# Shaping a minibinder against profilin

The target is mammalian profilin, a small protein that binds actin monomers. The site combines an exposed edge of its β-sheet, the neighbouring C-terminal helix and a patch near its N-terminus.

Profilin sequence: MDTKGEKQPAEVGTLVGKDRSSFFVNGLTLGGQKCSVIRDSMMQEGDFTMDLRTKSSCGAPTFNITVTLTTKTLVLLMGKEGIHGGTINKKCHEMASHLRRSQY

Starting binder, 74 residues: DIKETIKIIKDALREFYEENKKEGFNHFRIVWITELEGGKYLIFYLDDKGNIKVIISDDPDEGLKEFREKIKNQ

Folding the sequences together gives this model.
């Protein structure tokens, strides 16, 4: 029961959790930054990525983020303003491959 | 050993950065979270000068907040 006592769904836990559908409706946060989930392929072999976009408030710019897992790490790559999500996804894949060669 | 883990990951990130900087890699902000033994987390990021920084935290959510504060004006 978690009305007031305690709770804090871990943001990272949401990214790697078994529930892969609620965040499409509810969004998620990273470091308190609200994000929309654009695409989830974390359970897809050969991909293991998840694409997010920060939610804007008051005309602030949005940023695209890709999340991927390696054996020992969770990698989040965020593009600066204007960087297309597909580019970020590609680079995140490359970074994960680089880490795997270092046994991470 | 936390110092050894930091070195290995920093070296990997530096290699990746050098291989990709000609392709505009400086348009990315890297946040890299890894779990250490004992439940600590390392969060690696590039600052706007290309230096690799690390945040050590017992709570990755708090580490991500600290990352956001450090890059707020970059």
């Amino acid at each position: 029961m978690d009305t007031k006592g305690e709770k804090q769904p871990a943001e990272v836990g949401t990214l790697v959790g078994k529930d892969r559908s609620s965040f499409f409706v509810n969004g998620l946060t990273l470091g308190g930054q609200k994000c929309s989930v654009i695409r989830d392929s974390m359970m897809q072999e050969g991909d293991f990525t998840m694409d997010l976009r920060t939610k804007s408030s008051c005309g602030a710019p949005t940023f695209n983020i890709t999340v991927t897992l390696t054996t020992k790490t969770l990698v989040l790559l965020m593009g600066k303003e204007g960087i297309h999500g597909g580019t970020i996804n590609k680079k995140c894949h490359e970074m994960a491959s680089h880490l795997r060669r270092s046994q991470y | 050993d936390i110092k050894e883990t930091i070195k290995i990951i920093k070296d990997a990130l530096r290699e990746f950065y050098e291989e990709n900087k000609k392709e505009g890699f400086n348009h990315f902000r890297i946040v890299w979270i890894t779990e250490l033994e004992g439940g600590k987390y390392l969060i690696f990021y590039l600052d706007d000068k290309g230096n690799i920084k690390v945040i050590i935290s017992d709570d990755p959510d708090e580490g991500l907040k600290e990352f956001r504060e450090k890059i707020k004006n970059q």

All structures here are computed rather than measured, so read every effect on binding as a prediction. Each round tests a mutation on the reference, meaning the best design so far. Residues belong to the binder unless assigned to profilin, the target.

## The two helices and nearby loops

How does mutating aspartate 61 to tryptophan alter the way the binder recognises profilin? Predicted recognition worsens greatly. Asp61, in the second helix, hydrogen-bonds to the backbone of profilin's Glu11 and Val12, despite the like charge on that glutamate. With tryptophan, the binder has no reliable modelled placement. A small acceptor probably suits this stretch of backbone in a way that a bulky indole cannot.

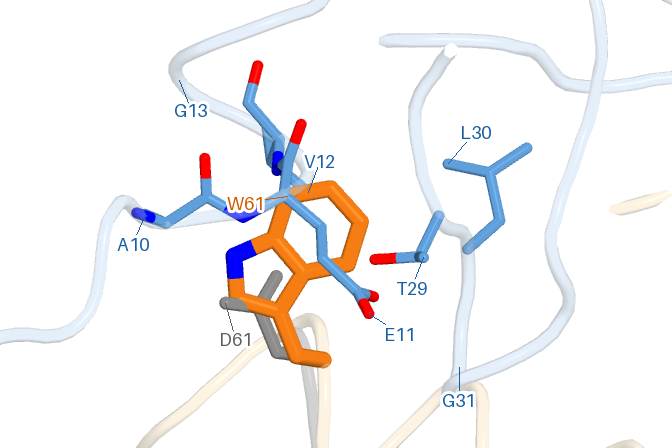
Aspartate 61 to tryptophan, overlaid on the earlier pose, with the old side chain gray, the new one orange and target residues, including Ala10, Glu11 and Val12, blue. The close-ups each come from a single predicted structure, whose polar contacts are dashed; the text goes by what most predictions agree on, which may be fewer bonds.

If the binder carried phenylalanine 16 to leucine, would its binding get stronger? No, it is predicted to weaken sharply. Phe16 reaches from the first helix to profilin's Glu94, Met95 and His98. The variant yields no trustworthy complex to inspect, but since leucine is also hydrophobic, the ring's size and flat face likely matter.

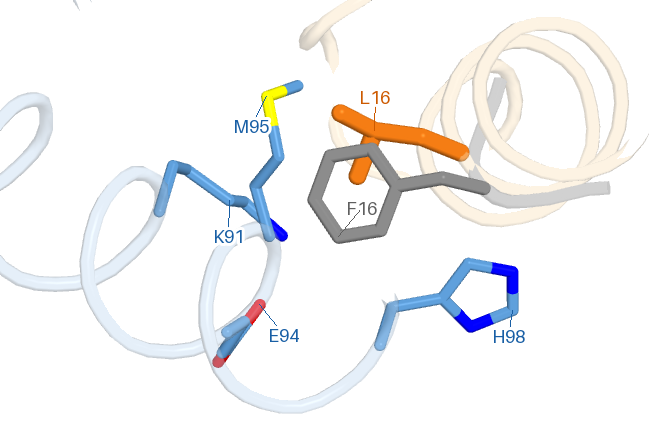
Phenylalanine 16 to leucine, overlaid on the earlier pose beside profilin's Lys91, Glu94, Met95 and His98.

Does the arginine 68 to tyrosine variant still hold onto profilin as well as before? Yes, about as well in the prediction. Arg68, just past the second helix, hydrogen-bonds to profilin's Gln33 and Gly31 backbone. Tyrosine gives up those bonds but lies against the target's Gln33 and Met78, while Glu15 gains contact with target His98. New packing may offset the lost bonds. A tie leaves the reference unchanged.

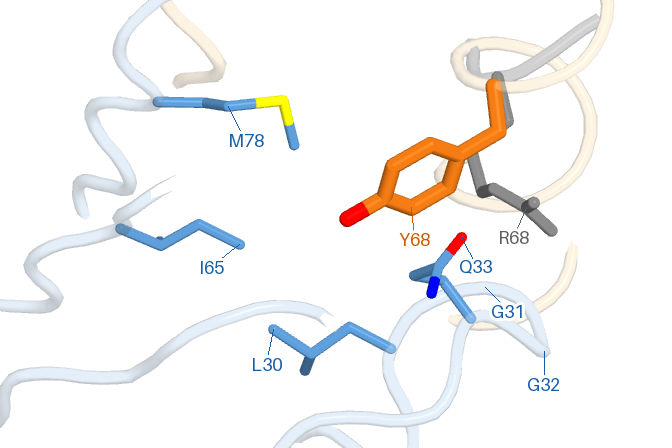
Arginine 68 to tyrosine, with profilin's Gly31, Gln33 and Met78.

What is the expected affinity change for arginine 68 to lysine? A decrease. Lysine keeps the charge but only grazes profilin's Gly31, Gly32 and Gln33, and Phe28 loses contact with target Leu77. Charge alone seems insufficient here: lysine supplies neither arginine's hydrogen bonds nor tyrosine's packing.

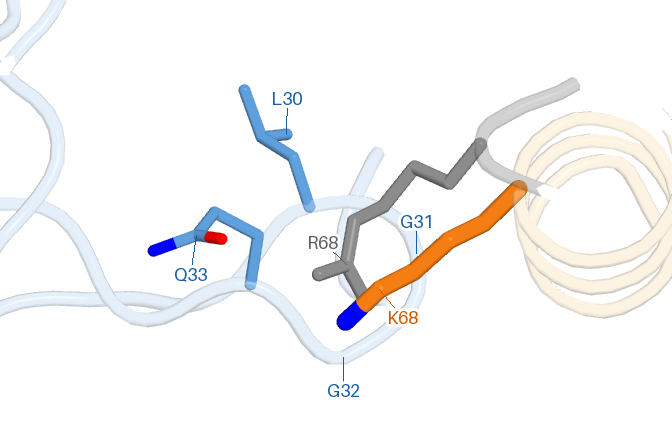
Arginine 68 to lysine, beside profilin's Leu30 through Gln33.

Suppose histidine 27 were changed to leucine. Would that be an upgrade for binding? No, the prediction is more of a wash. Both versions of this loop residue touch profilin's Ile83 and form a backbone hydrogen bond with its Lys80. That bond needs no particular side chain, which may explain the tolerance.

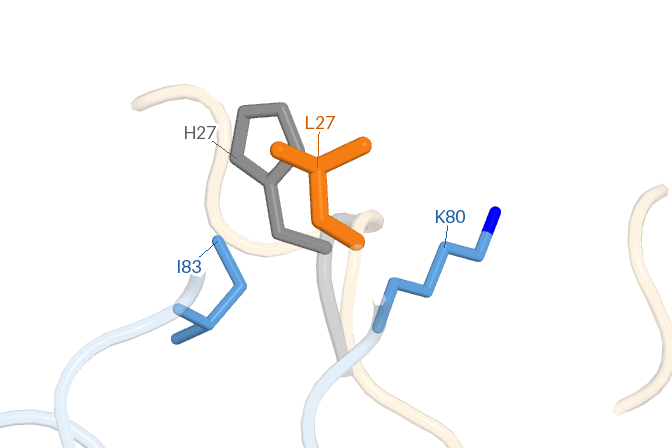
Histidine 27 to leucine, with profilin's Lys80 and Ile83.

Does isoleucine 9 to arginine make the association less stable? Yes, it is predicted to be far less stable. Ile9, in the first helix, joins Thr5 and Ile8 against profilin's terminal Tyr104. With arginine, no dependable binding arrangement emerges. A long, charged side chain plausibly disrupts this largely nonpolar patch.

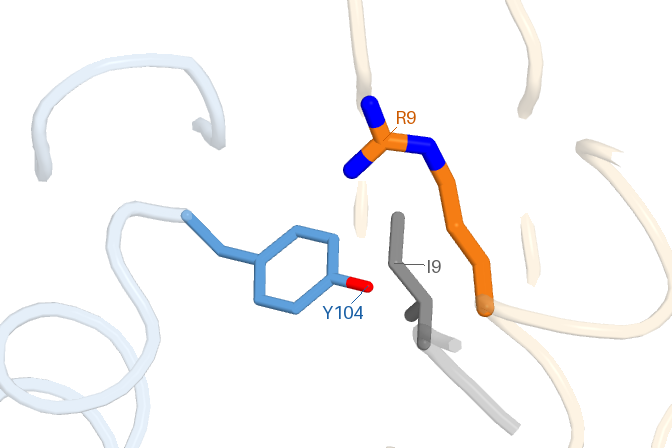
Isoleucine 9 to arginine, next to profilin's Tyr104.

## Around the second helix

How does glutamate 66 to tyrosine alter recognition of the target? Predicted recognition improves, and this variant becomes the reference. Neither side chain makes a lasting contact with profilin, and the differences appear on the binder's first strand. Glu35 gains a backbone hydrogen bond with target Lys72, while Thr34 moves its hydrogen bond from target Lys72 to Thr73 and its packing the opposite way. Ile33 loses contact with target Leu76. The benefit seems indirect, and the contacts do not reveal how tyrosine produces it.

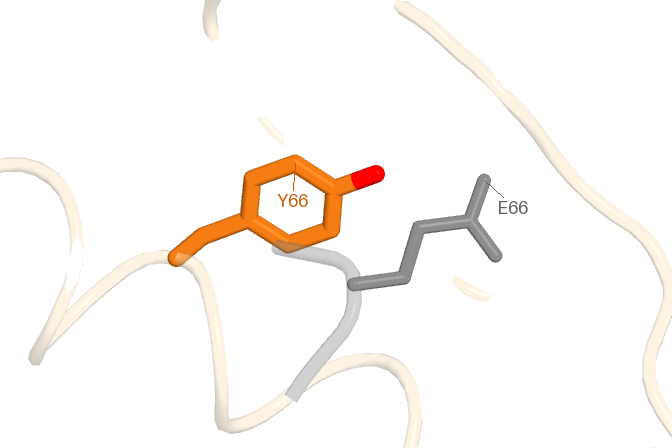
Glutamate 66 to tyrosine, with the old binder overlaid on the new pose and no target residue near enough to draw.

If the binder carried leucine 64 to alanine, would it bind more strongly? No, computed binding stays about the same. Leu64 touches profilin's Glu11, Val12, Leu30 and Leu76, of which alanine reaches only Leu30. Some packing along the first strand also goes, while Phe25 gains target Ile83. The contacts do not explain why these losses cost so little.

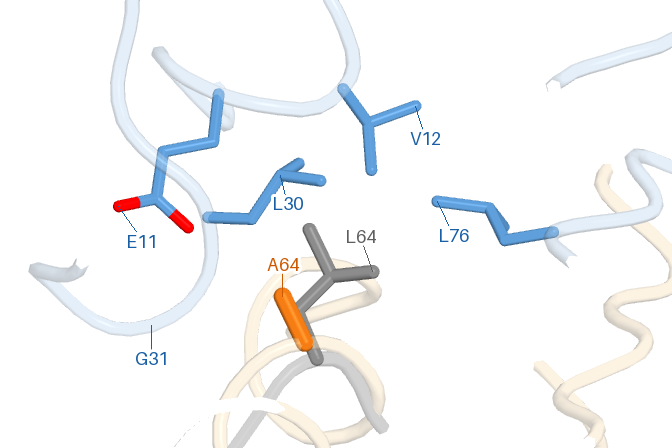
Leucine 64 to alanine, among profilin's Glu11, Val12, Leu30 and Leu76.

Does the isoleucine 71 to valine variant keep its grip on profilin? Yes, its modelled hold is about as good. Ile71, near the binder's C-terminus, rests against the target's Gln33, Phe63 and Met78. The shorter valine has no consistent contact, though Phe25 again picks up target Ile83. Packing at this end of the chain may contribute little.

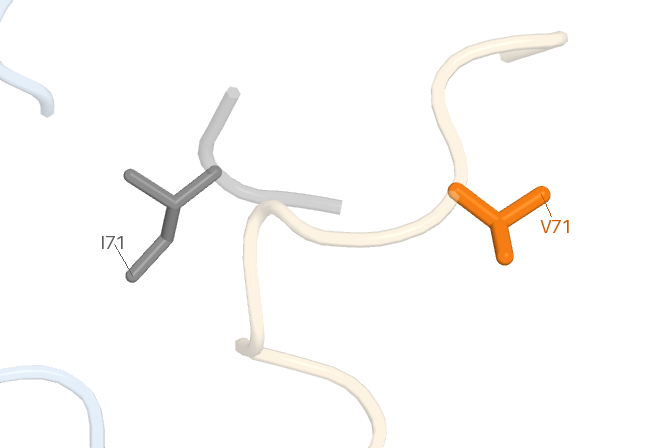
Isoleucine 71 to valine, with the old binder overlaid on the new pose and no target residue within drawing range.

What affinity change is expected from phenylalanine 67 to tryptophan? None to speak of. Phe67 meets a hydrophobic patch formed by profilin's Leu30, Leu76 and Met78. Tryptophan keeps these partners and adds target Ile65, and Asp48 gains a salt bridge with target Lys80. However, Trp32, Thr34 and Leu64 each lose some packing, so gains and losses may cancel.

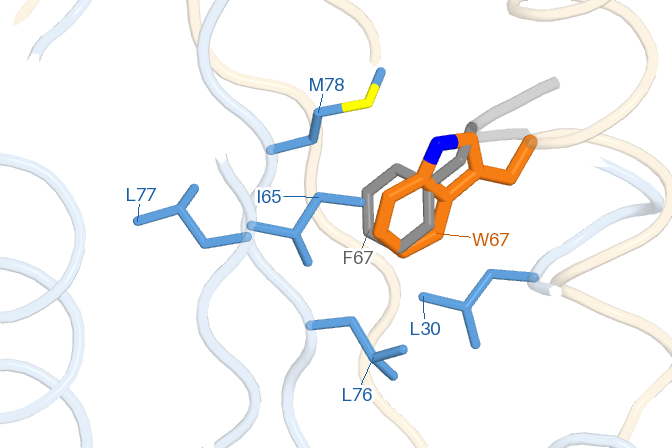
Phenylalanine 67 to tryptophan, with profilin's Leu30, Ile65, Leu76 and Met78.

Suppose lysine 65 were changed to leucine. Would binding benefit? No, the predicted result is about even. Lysine merely brushes profilin's Gly31, whereas leucine settles against it, although glycine offers little surface to bury. Elsewhere, Leu13 and Glu15 gain contacts with the target's C-terminal helix while Ile9, Ile30 and Thr34 lose some packing, apparently a balanced trade.

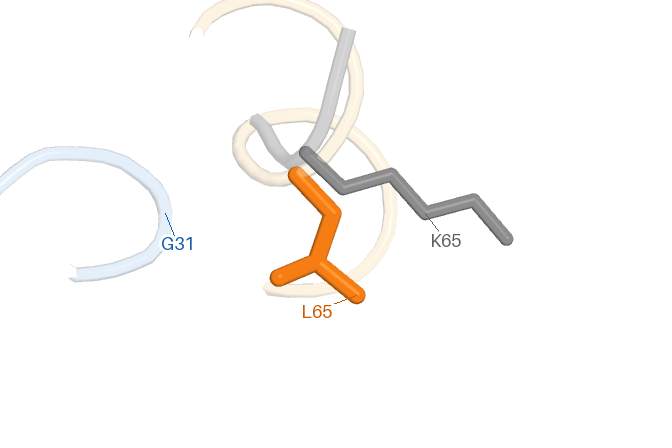
Lysine 65 to leucine, beside profilin's Gly31.

## The sheet edge and its flanks

Does phenylalanine 25 to tryptophan destabilise the association? No, predicted stability is about the same. In the loop before the first strand, Phe25 touches profilin's Thr87 and Lys91. Tryptophan keeps the lysine contact and exchanges the threonine for target Ile83 and Ile88. This surface seems to accommodate either ring.

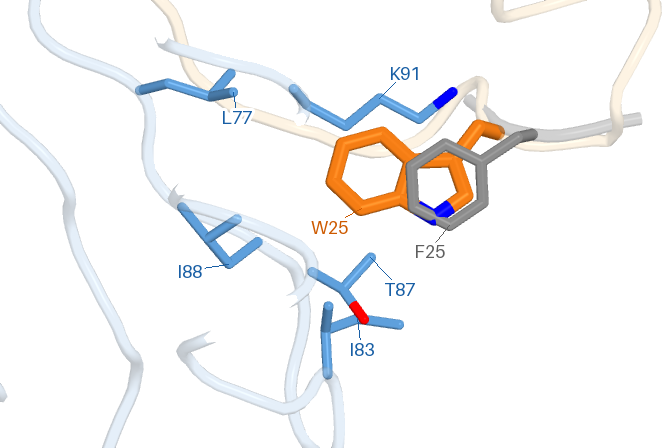
Phenylalanine 25 to tryptophan, near profilin's Ile83, Thr87, Ile88 and Lys91.

How does phenylalanine 67 to leucine change the way the binder recognises profilin? Recognition is predicted to improve, and Leu67 joins Tyr66 in the reference. Leucine retains the target's Leu76 and Met78 but no longer reaches its Leu30. Since tryptophan reaches further without benefit, fit probably matters more here than bulk. Leucine's preference for helices may also help.

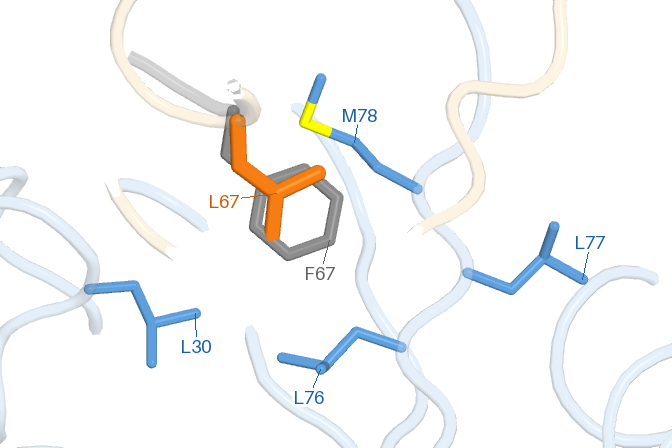
Phenylalanine 67 to leucine, with profilin's Leu30, Leu76 and Met78.

If the binder carried phenylalanine 28 to tyrosine, would binding strengthen? No, it is expected to stay much the same. From the first strand, both rings contact profilin's Leu77, Ile88 and Lys91. Tyrosine loses target Ile83, and Asn20 stops packing against target Lys91. The added hydroxyl finds no hydrogen bond on profilin, which may be why it brings no advantage.

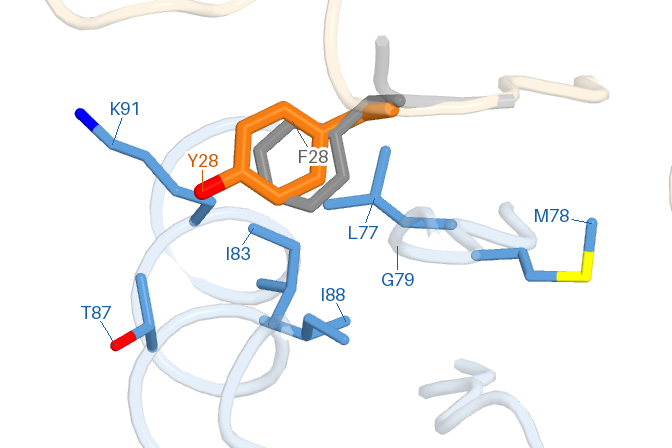
Phenylalanine 28 to tyrosine, among profilin's Leu77, Ile83, Ile88 and Lys91.

Does the tryptophan 32 to isoleucine variant still hold on as well as before? Yes, and it is predicted to hold even better, so Ile32 enters the reference. Both side chains touch profilin's Thr73, Val75, Met95 and Leu99. With isoleucine, Ile9 and Ala12 also reach target Leu99 and Phe16 reaches target Leu77, although Phe28, Ile33 and Thr34 shed some packing. A β-branched residue suits a strand, and its smaller size may let the first helix sit closer to profilin.

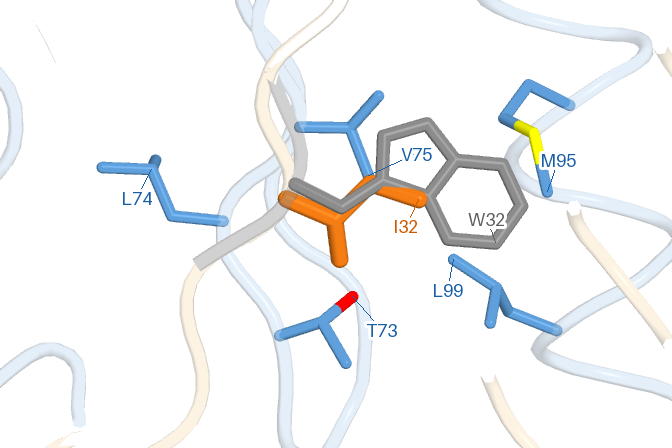
Tryptophan 32 to isoleucine, with profilin's Thr73, Val75, Met95 and Leu99.

What is the expected affinity change for alanine 12 to asparagine? Essentially none. Asparagine preserves alanine's contacts with profilin's His98 and Leu99 and adds a hydrogen bond to its Ser102. The cost of removing water from the amide, or asparagine's poorer fit to a helix, may cancel that gain.

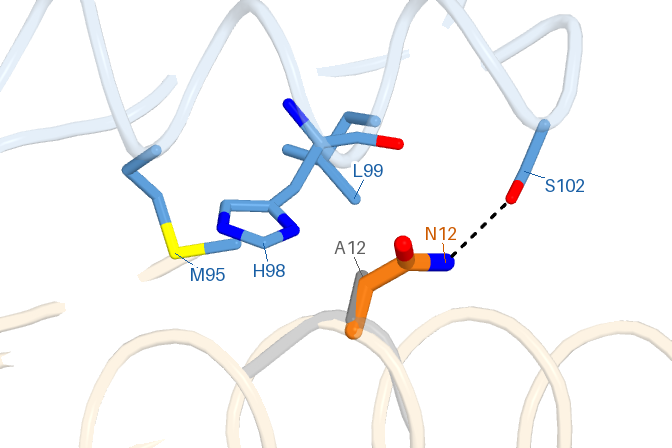
Alanine 12 to asparagine, near profilin's His98, Leu99 and Ser102.

Suppose valine 31 were changed to tryptophan. Would that be an upgrade? No, predicted binding hardly moves. Tryptophan keeps valine's backbone hydrogen bond and packing with profilin's Leu76, and also reaches its Met78. Glu15, Leu67 and Ile71 gain contacts, but Leu64 loses target Glu11 and Val12, and Leu67 loses target Leu76. The large ring seems mainly to redistribute the packing around it.

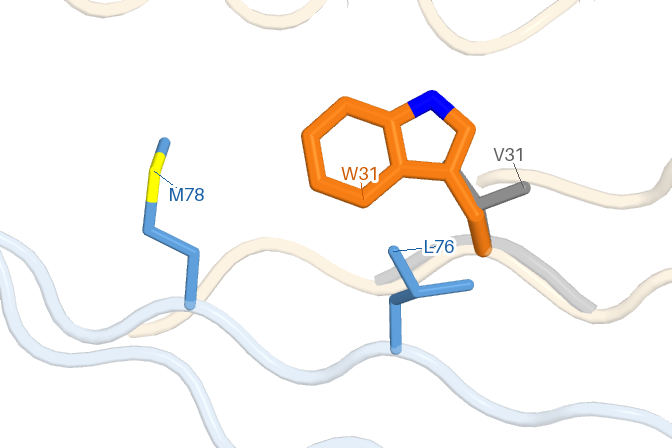
Valine 31 to tryptophan, beside profilin's Leu76 and Met78.

## The interface as a whole

The best design carries glutamate 66 to tyrosine, phenylalanine 67 to leucine and tryptophan 32 to isoleucine. Its predicted binding is far better than that of the starting design.

Final sequence: DIKETIKIIKDALREFYEENKKEGFNHFRIVIITELEGGKYLIFYLDDKGNIKVIISDDPDEGLKYLREKIKNQ

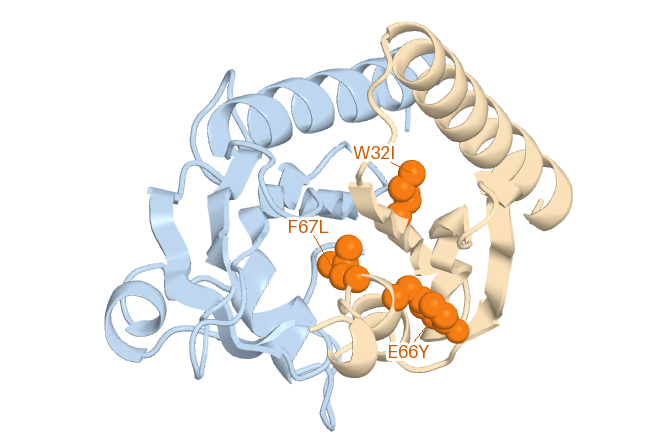
The final complex, with profilin pale blue, the binder pale orange and the side chains that differ from the start as orange spheres.

The predictions favor a binder that extends profilin's sheet, with the backbones of residues 27, 29, 31 and 33 hydrogen-bonded to the target's Lys80, Met78, Leu76 and Leu74. Hydrophobic side chains cover both flanks. Isoleucine is preferred to tryptophan at 32, and leucine to either aromatic residue tried at 67. Tyrosine is favored over glutamate at 66, though it has no steady contact with the target.

Against profilin's C-terminal end, the predictions favor nonpolar Ile9 and aromatic Phe16. Across the sheet, they favor Asp61 as a small acceptor for the target's backbone, and a residue at 68 that can either hydrogen-bond like arginine or pack like tyrosine.

The changes to avoid are arginine at 9, leucine at 16, tryptophan at 61 and, less severely, lysine at 68. Larger side chains at 25, 28 and 31, or an extra hydrogen bond from 12, are tolerated but bring no predicted gain.